An antibody Fv against ferrous iron transport protein A

A phenylalanine flanked by glycines, at the start of a helix, was the most distinctive residue of this site on ferrous iron transport protein A. Every structure and binding outcome described here came from computation, with none measured experimentally.

Target sequence: MMISLADLEEGEKARIVSIRGGFGFVRNLRARGIREEKIVEIVAKHPLRGPVVISIDGREMSIGRGMAEKIFVERI

Starting Fv: VH: QITLKESGPTLVKPTQTLTLTCTVSGFSLTSYDVHWIRQPPGKALEWLGVIDIDGYAGYNAAFMSRLTITKDNSKNQVVLTMNNMDPVDTATYYCARDPSGGNYFDYWGQGTLVTVSS VL: DIQMTQSPSSLSASVGDRVTITCKASQDVFLWVAWYQQKPGKAPKLLIYDTSKRHTGVPDRFSGSGYGTDFTFTISSLQPEDIATYFCQQDNEIPLTFGQGTKLEIK

The two are predicted to dock like this:
């Protein structure tokens, strides 16, 4: 079942299956290592729809909630 | 109020280069991706490529060797250039707006029929 | 490339009938399917995006459903103005690809 990355809870892991957005948006995410088939973990979610901290390949990064809403995943 | 309009030659000889211009109104090329799609007579639509808000182009691999898409944001123009035209390239050519980067098209130009014939 | 196989290729129905058109993707496209209406000599018009969401101004009689590889487009009660060709499109990956279309006629 595909869900938005923004809908995962802290500590959950999932596989990225689709990234929705314009070509520039998708290209910039992929350059940062956010791409299809990668395993992503939610490390923290800031309150009041704040940023989401994720981990991919052992590296943590912060992304906006709006960006996370455009990244689609399947739970492992 | 949102419009796209294709302009350019309607008859091209084999081996010639086709240049089509899409003139847009009612939205900014810095805010929306624009795509080129064609439809051969009686056949399915074929996606050709896109130019994004930052001016980066993406292409259908089948046309990549002879296709260039560029734009001029200040002129509200997107330009398709396709080299080495062949009779099989006869089609109606459309430009279309992608409203959210979802790769679906809420506004289309009226289309222009390009015939490739001796 | 993802092939979109649409059926039937044509159909004839009466005003008020329920019309169903299907589209099969050659690989998983999740929810990323759109449906268009095209009348002769005109550009396509967006009806449905993200499988089931109606575009602004599209009448309620048009609907869509599906997931993965199997998608359905439905007109709940056919109207005379619905005479057109209907296309599905996958927008999961480039190249974006379209079904061959279904020509809908009124009996």
């Amino acid at each position: 079942m595909m869900i938005s990355l923004a809908d995962l809870e802290e500590g959950e892991k999932a596989r990225i299956v689709s990234i929705r957005g314009g070509f520039g948006f998708v290209r910039n995410l992929r350059a940062r290592g956010i791409r299809e088939e990668k395993i992503v973990e939610i490390v923290a979610k800031h309150p009041l729809r704040g940023p989401v901290v994720i981990s991919i390949d052992g590296r943590e990064m912060s992304i906006g909630r709006g960006m996370a809403e455009k990244i689609f995943v399947e739970r492992i | 109020q949102i419009t796209l309009k294709e302009s350019g030659p309607t008859l091209v000889k084999p081996t010639q280069t086709l240049t089509l211009t899409c003139t847009v109104s009612g939205f900014s090329l810095t805010s929306y991706d624009v795509h080129w799609i064609r439809q051969p007579p009686g056949k399915a639509l074929e996606w050709l490529g896109v130019i994004d808000i930052d001016g980066y182009a993406g292409y259908n691999a089948a046309f990549m060797s002879r296709l260039t898409i560029t734009k001029d944001n200040s002129k509200n123009q997107v330009v398709l250039t396709m080299n080495n035209m062949d009779p099989v390239d006869t089609a109606t050519y459309y430009c279309a707006r992608d409203p959210s980067g979802g790769n679906y098209f809420d506004y289309w130009g009226q289309g222009t029929l390009v015939t490739v014939s001796s | 490339d993802i092939q979109m196989t649409q059926s039937p290729s044509s159909l004839s129905a009466s005003v008020g009938d329920r019309v169903t058109i299907t589209c099969k993707a050659s690989q998983d496209v999740f929810l990323w399917v759109a449906w268009y209406q095209q009348k002769p000599g005109k550009a396509p018009k967006l009806l449905i995006y993200d499988t089931s969401k109606r575009h602004t101004g599209v009448p309620d009689r048009f609907s869509g459903s599906g997931y993965g590889t199997d998608f359905t487009f439905t007109i709940s009660s056919l109207q005379p103005e619905d005479i057109a060709t209907y296309f599905c499109q996958q927008d999961n990956e480039i190249p974006l690809t379209f079904g061959q279309g279904t020509k809908l006629e009124i009996k």

Binder residues carry H: for the heavy chain or L: for the light chain, and target residues have no prefix. Numbering is sequential along each chain and follows no antibody scheme.

In the starting model that phenylalanine, Phe23, lay against H:Trp47, H:Val50, H:Asp52 and L:Ile94, with its backbone hydrogen-bonded to H:Asp33. Along the helix, H:Asp52 bonded to the Gly24 backbone and H:Tyr56 rested on Arg27. In the preceding loop, Gly21 made a main-chain hydrogen bond with H:Gly101, while Arg20 formed salt bridges with L:Asp50 and L:Asp91 and hydrogen bonds to the backbones of L:Asp91 and H:Gly102. L:Trp32 lay across Met2, Ser18, Arg20 and Phe72 and hydrogen-bonded to Ser18. Beside it, L:Leu31 met Met2, and L:Phe30 covered Met2 and Val17.

The first mutant, H:p.Gly102Thr in CDR-H3, ranked lower than the starting design. The glycine had offered its backbone to Arg20, but the threonine variant could not be placed reliably on the target. A branched side chain may have suited this close approach poorly, although there was no dependable structure to confirm it.

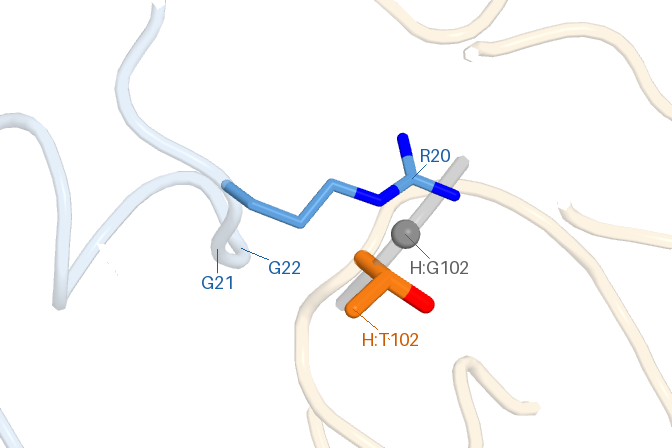
H:p.Gly102Thr beside Arg20, Gly21 and Gly22, with the old residue in gray, the new one in orange and the target in blue. Each close-up shows one of several predicted models, with close polar atoms joined by dashes; the description keeps to bonds found in a majority of the models.

H:p.Ile53Thr, in CDR-H2, was predicted to be tolerated, without gain. Neither isoleucine nor the smaller, polar threonine kept any lasting contact with the target, and the starting design remained the running best.

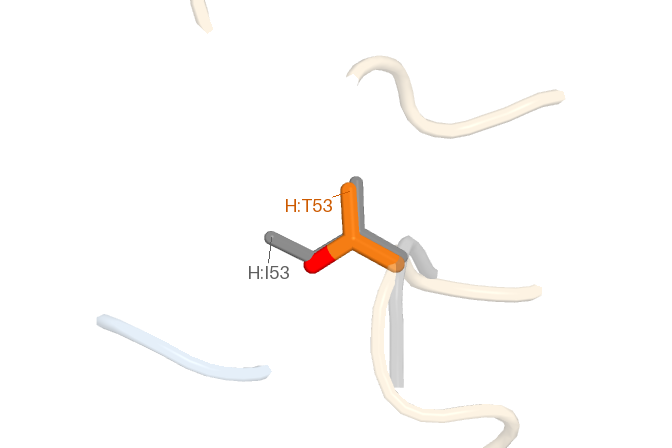
H:p.Ile53Thr, with no target residue near enough to be drawn.

Combining H:p.Tyr56Asn with H:p.Pro99Arg left predicted affinity about the same. Asparagine lay against Arg27 as the tyrosine had, and position H:99 stayed out of the interface with either side chain. The bond from H:Gly102 to Arg20 disappeared at no evident net cost. Neither mutation was kept.

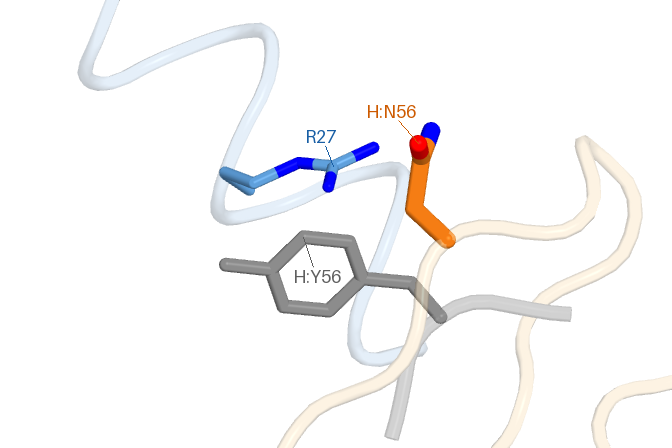
H:p.Tyr56Asn next to Arg27 of the target.

A mutant carrying H:p.Asn103Gln and L:p.Phe30Leu outperformed the starting design in silico and became the running best. H:Asn103 had only grazed Phe23, whereas glutamine, a methylene longer, settled against Gly22. In CDR-L1, leucine kept the phenylalanine's contact with Met2 but gave up Val17. H:Asp52 now leaned on Gly24 instead of hydrogen-bonding to it, and H:Gly102 lost its bond to Arg20. The glutamine's reach may have helped, but the effects of the two mutations could not be separated.

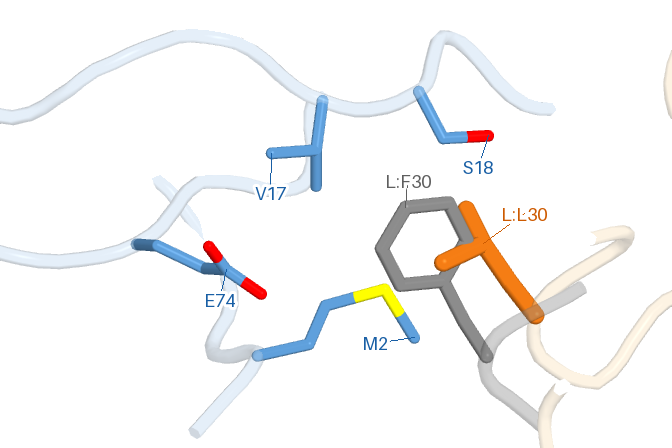
L:p.Phe30Leu among Met2, Val17, Ser18 and Glu74.

On this background, predicted affinity was lower with H:p.Tyr56Asn alone. The ring had rested on Arg27, but asparagine scarcely reached that residue or Phe23, and a salt bridge that H:Asp52 made with Arg27 in the running best was lost. Hydrogen bonds to Gly24, Gly21 and Arg20 returned without making up the difference. An aromatic face probably suited the arginine, though the earlier neutral result suggested that this depended on the surrounding sequence.

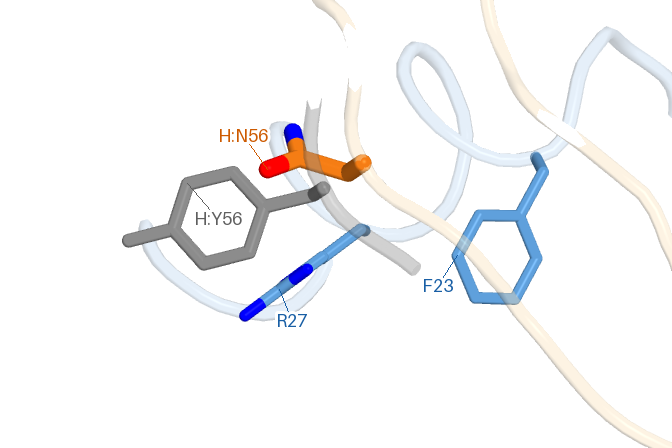
H:p.Tyr56Asn with Phe23 and Arg27 of the target helix.

The charge reversal L:p.Glu93Arg, in CDR-L3, was predicted to be advantageous and was carried forward. Glutamate had found no stable partner, while arginine formed a salt bridge with Glu36, and L:Trp32 gained packing against Ser18. The new positive charge also came near Arg30, but pairing with Glu36 apparently outweighed any repulsion.

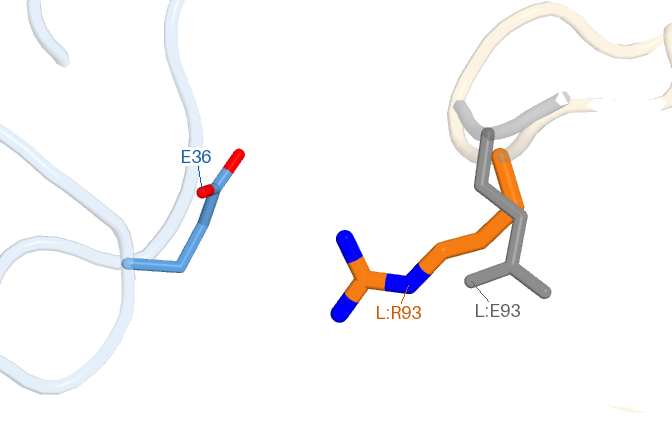
L:p.Glu93Arg and the target's Glu36.

With H:p.Asp98Ala, the design ranked about level with the running best. The aspartate's faint contact with Gly22 vanished on truncation. Nearby, H:Ser100 gained a main-chain hydrogen bond with Gly22, and H:Gln103 closed against Gly22 and Phe23. These adjustments in CDR-H3 brought no net benefit, and the aspartate stayed.

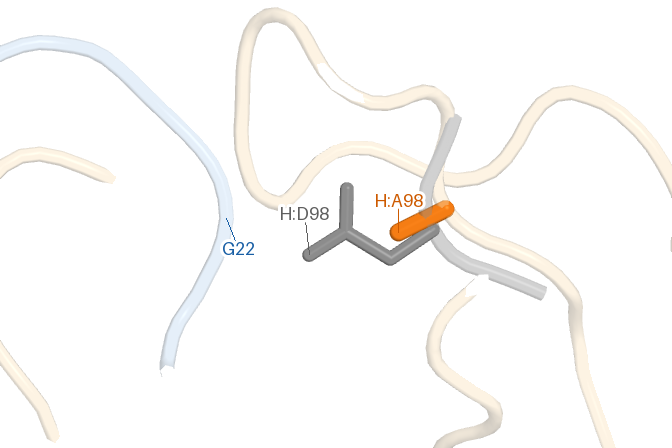
H:p.Asp98Ala near Gly22 of the target loop.

Together, L:p.Trp32Ile and L:p.Arg93Asn were predicted to be severely damaging. The Fv adopted a different pose, in which isoleucine merely brushed Arg30, Arg35 and Glu36, away from the tryptophan's patch of Met2, Ser18, Arg20 and Phe72. Asparagine at L:93 lost the Glu36 salt bridge and found nothing in its place. Removing the broad ring, the charge or both could have unseated the complex.

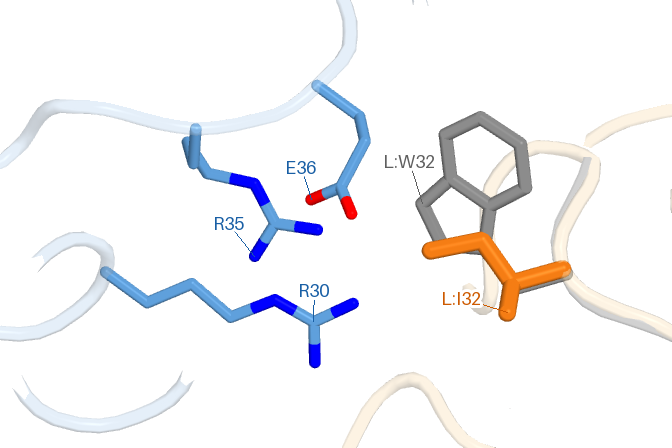
L:p.Trp32Ile with Arg30, Arg35 and Glu36, the old binder superposed on the new pose.

The pairing of H:p.Gly101Tyr with L:p.Trp32Leu ranked far lower than the running best. Beforehand, H:Gly101 had skimmed Arg20 and Gly21, and L:Trp32 had filled its usual patch; afterwards, no trustworthy arrangement of the complex emerged. Added bulk against the target loop and loss of the indole were both plausible causes.

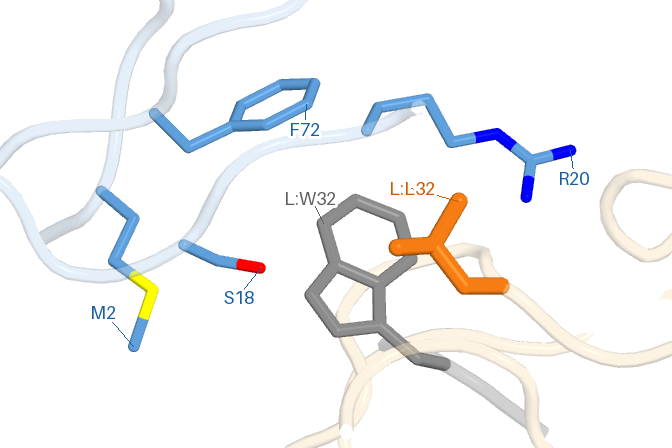
L:p.Trp32Leu with Met2, Ser18, Arg20 and Phe72.

Predicted affinity was much lower for H:p.Gln103Asn with H:p.Tyr104Ile. The glutamine had lightly touched the stretch from Arg20 to Phe23, and the tyrosine had just reached Arg20. Neither replacement held a contact. Such marginal losses hardly explained so large a drop, and a change in the shape of CDR-H3 may have contributed.

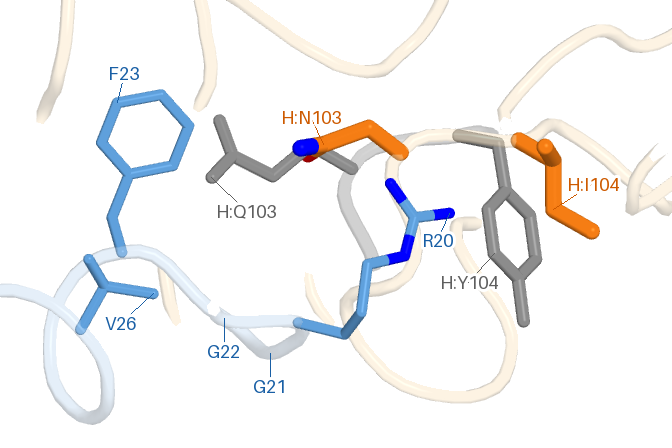
H:p.Gln103Asn and H:p.Tyr104Ile facing Arg20, Gly21, Gly22, Phe23 and Val26.

H:p.Gly102Thr, now made on the current running best, underperformed in silico by a wide margin. Glycine had lain lightly along Arg20, Gly21 and Gly22, and threonine made a backbone hydrogen bond to Arg20. However, H:Asp33 lost its bond to the Phe23 backbone, and H:Asp52 exchanged packing on Gly24 for a hydrogen bond. Accommodating the side chain seemed to disturb the heavy chain's seat on the helix.

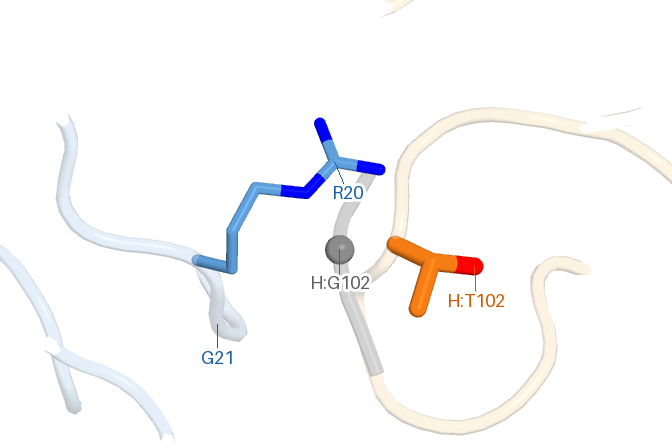
H:p.Gly102Thr alongside Arg20 and Gly21.

Next came L:p.Asn92Arg, which ranked higher and became the running best. The asparagine had made only glancing contact with Ser18. Arginine reached the backbone of Val17, in a target strand, with a hydrogen bond and also formed a salt bridge with Glu36. Its length and charged, hydrogen-donating tip probably gave CDR-L3 access to partners beyond the range of a short amide.

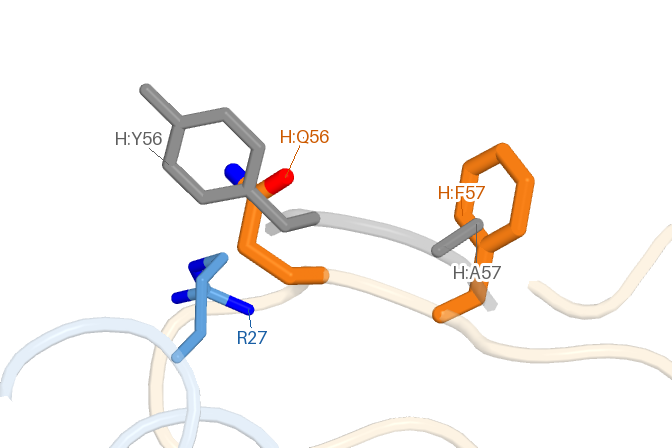
H:p.Tyr56Gln and H:p.Ala57Phe beside Arg27.

The preceding mutant in the order of testing, H:p.Tyr56Gln with H:p.Ala57Phe, had been made before L:Arg92 entered the running best and was predicted to be strongly damaging. Glutamine still lay against Arg27, while phenylalanine lost the alanine's slight contact with Phe23. H:Asp52 and H:Gln103 gained hydrogen bonds to the backbones of Gly24 and Gly21 respectively, and H:Gln103 met Phe23, so the contacts did not account for the result.

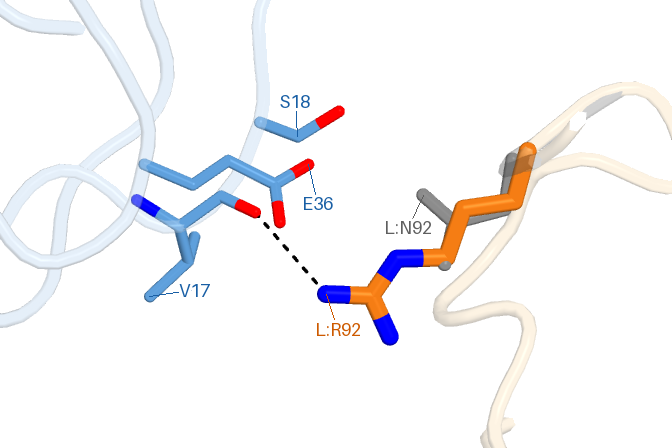
L:p.Asn92Arg with Val17, Ser18 and Glu36.

In the design carrying L:Arg92, H:p.Gly102Thr gave lower predicted affinity. Threonine again replaced the glycine's light contacts along the target loop with a backbone bond to Arg20, while H:Asp33 let go of Phe23 and H:Asp52 came off Gly24. Threonine had thus fared worse on three backgrounds, which suggested a need for glycine's small size or backbone freedom.

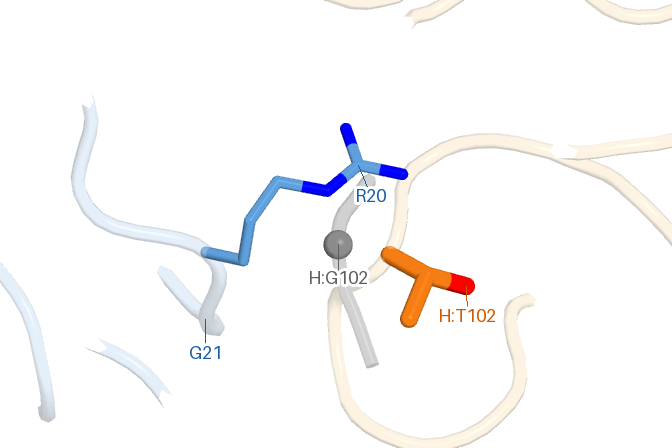
H:p.Gly102Thr opposite Arg20 and Gly21 of the target loop.

The mutant with H:p.Asp52Ser and L:p.Ile94Leu outperformed the running best in silico and replaced it. Aspartate had pressed against Phe23 and Gly24 and paired with Arg27, whereas serine only brushed Phe23 and Gly24. L:Ile94 had by then no persistent contact, and leucine restored packing against Phe23. The salt bridges from L:Arg92 and L:Arg93 to Glu36 were also lost. A better hydrophobic fit around Phe23 may have outweighed the missing ion pairs, but neither mutation was tested alone.

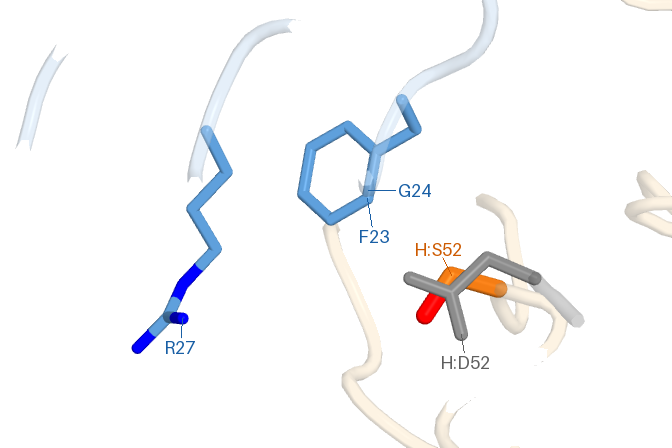
H:p.Asp52Ser with Phe23, Gly24 and Arg27.

H:p.Ser52Thr together with L:p.Leu30Ile ranked far lower. The serine had sat at the edge of Phe23 and Gly24, and the leucine against Met2, but the mutant gave no reliable model of the complex. Both mutations introduced branching next to the backbone, which may have been hard to accommodate at either position.

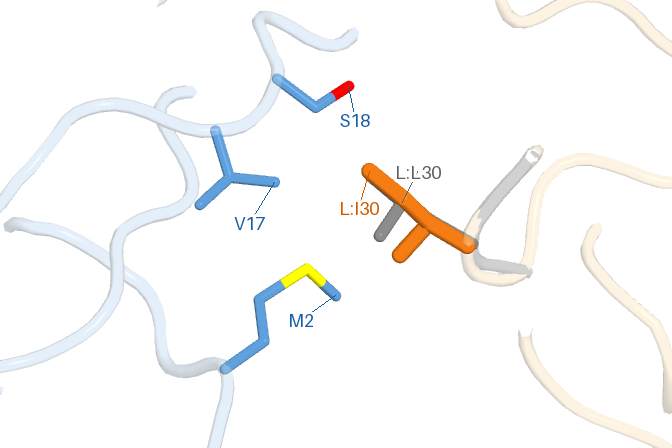
L:p.Leu30Ile near Met2, Val17 and Ser18.

For L:p.Trp32Phe, predicted affinity was far lower. Phenylalanine lay against Met2, Ser18 and Arg20, but it no longer reached Phe72 and had no ring nitrogen for a hydrogen bond to Ser18. L:Asp50 also lost its salt bridge with Arg20, and new packing of H:Ser52 against Phe23 did not compensate. This single mutation suggested that an aromatic ring was insufficient without the indole's breadth or hydrogen bonding.

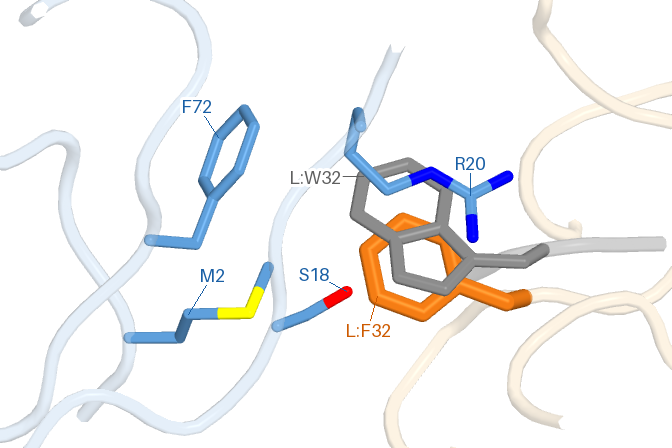
L:p.Trp32Phe among Met2, Ser18, Arg20 and Phe72.

The best design overall carried H:p.Asp52Ser, H:p.Asn103Gln, L:p.Phe30Leu, L:p.Asn92Arg, L:p.Glu93Arg and L:p.Ile94Leu. It ranked far higher than the starting Fv, and its interface was predicted with confidence.

Final Fv: VH: QITLKESGPTLVKPTQTLTLTCTVSGFSLTSYDVHWIRQPPGKALEWLGVISIDGYAGYNAAFMSRLTITKDNSKNQVVLTMNNMDPVDTATYYCARDPSGGQYFDYWGQGTLVTVSS VL: DIQMTQSPSSLSASVGDRVTITCKASQDVLLWVAWYQQKPGKAPKLLIYDTSKRHTGVPDRFSGSGYGTDFTFTISSLQPEDIATYFCQQDRRLPLTFGQGTKLEIK

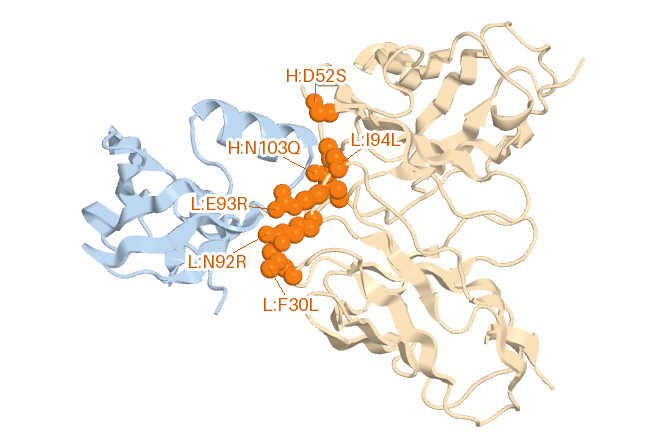
The whole final complex, with the target in pale blue, the binder in pale orange and side chains that differ from the start as orange spheres.

The predictions favored a binder that held both Arg20 and Phe23. Around Arg20, that meant acidic side chains at L:50 and L:91 and, most clearly, tryptophan at L:32 spanning Met2, Ser18 and Phe72, with leucines at L:30 and L:31 covering Met2. Around Phe23, it meant aliphatic packing from H:Val50 and L:Leu94, a hydrogen bond from H:Asp33 to the target backbone, and H:Tyr56 against neighboring Arg27. The roles of H:Asp33, H:Val50, L:Leu31, L:Asp50 and L:Asp91 rested on modelled contacts alone, since none was mutated.

Arginines at L:92 and L:93 were each favored, although their bridges to Glu36 did not persist in the final model, where L:Arg92 still bonded to the Val17 backbone. H:Gln103 with L:Leu30, and H:Ser52 with L:Leu94, were supported only as pairs. The predictions argued against a smaller residue at L:32 and against threonine at H:102, where the binder passed close to the target's glycine-rich loop. Less certainly, they discouraged removing the ring at H:56, adding bulk at H:57 or H:101, shortening H:103 and H:104 together, and branching near the backbone at H:52 or L:30.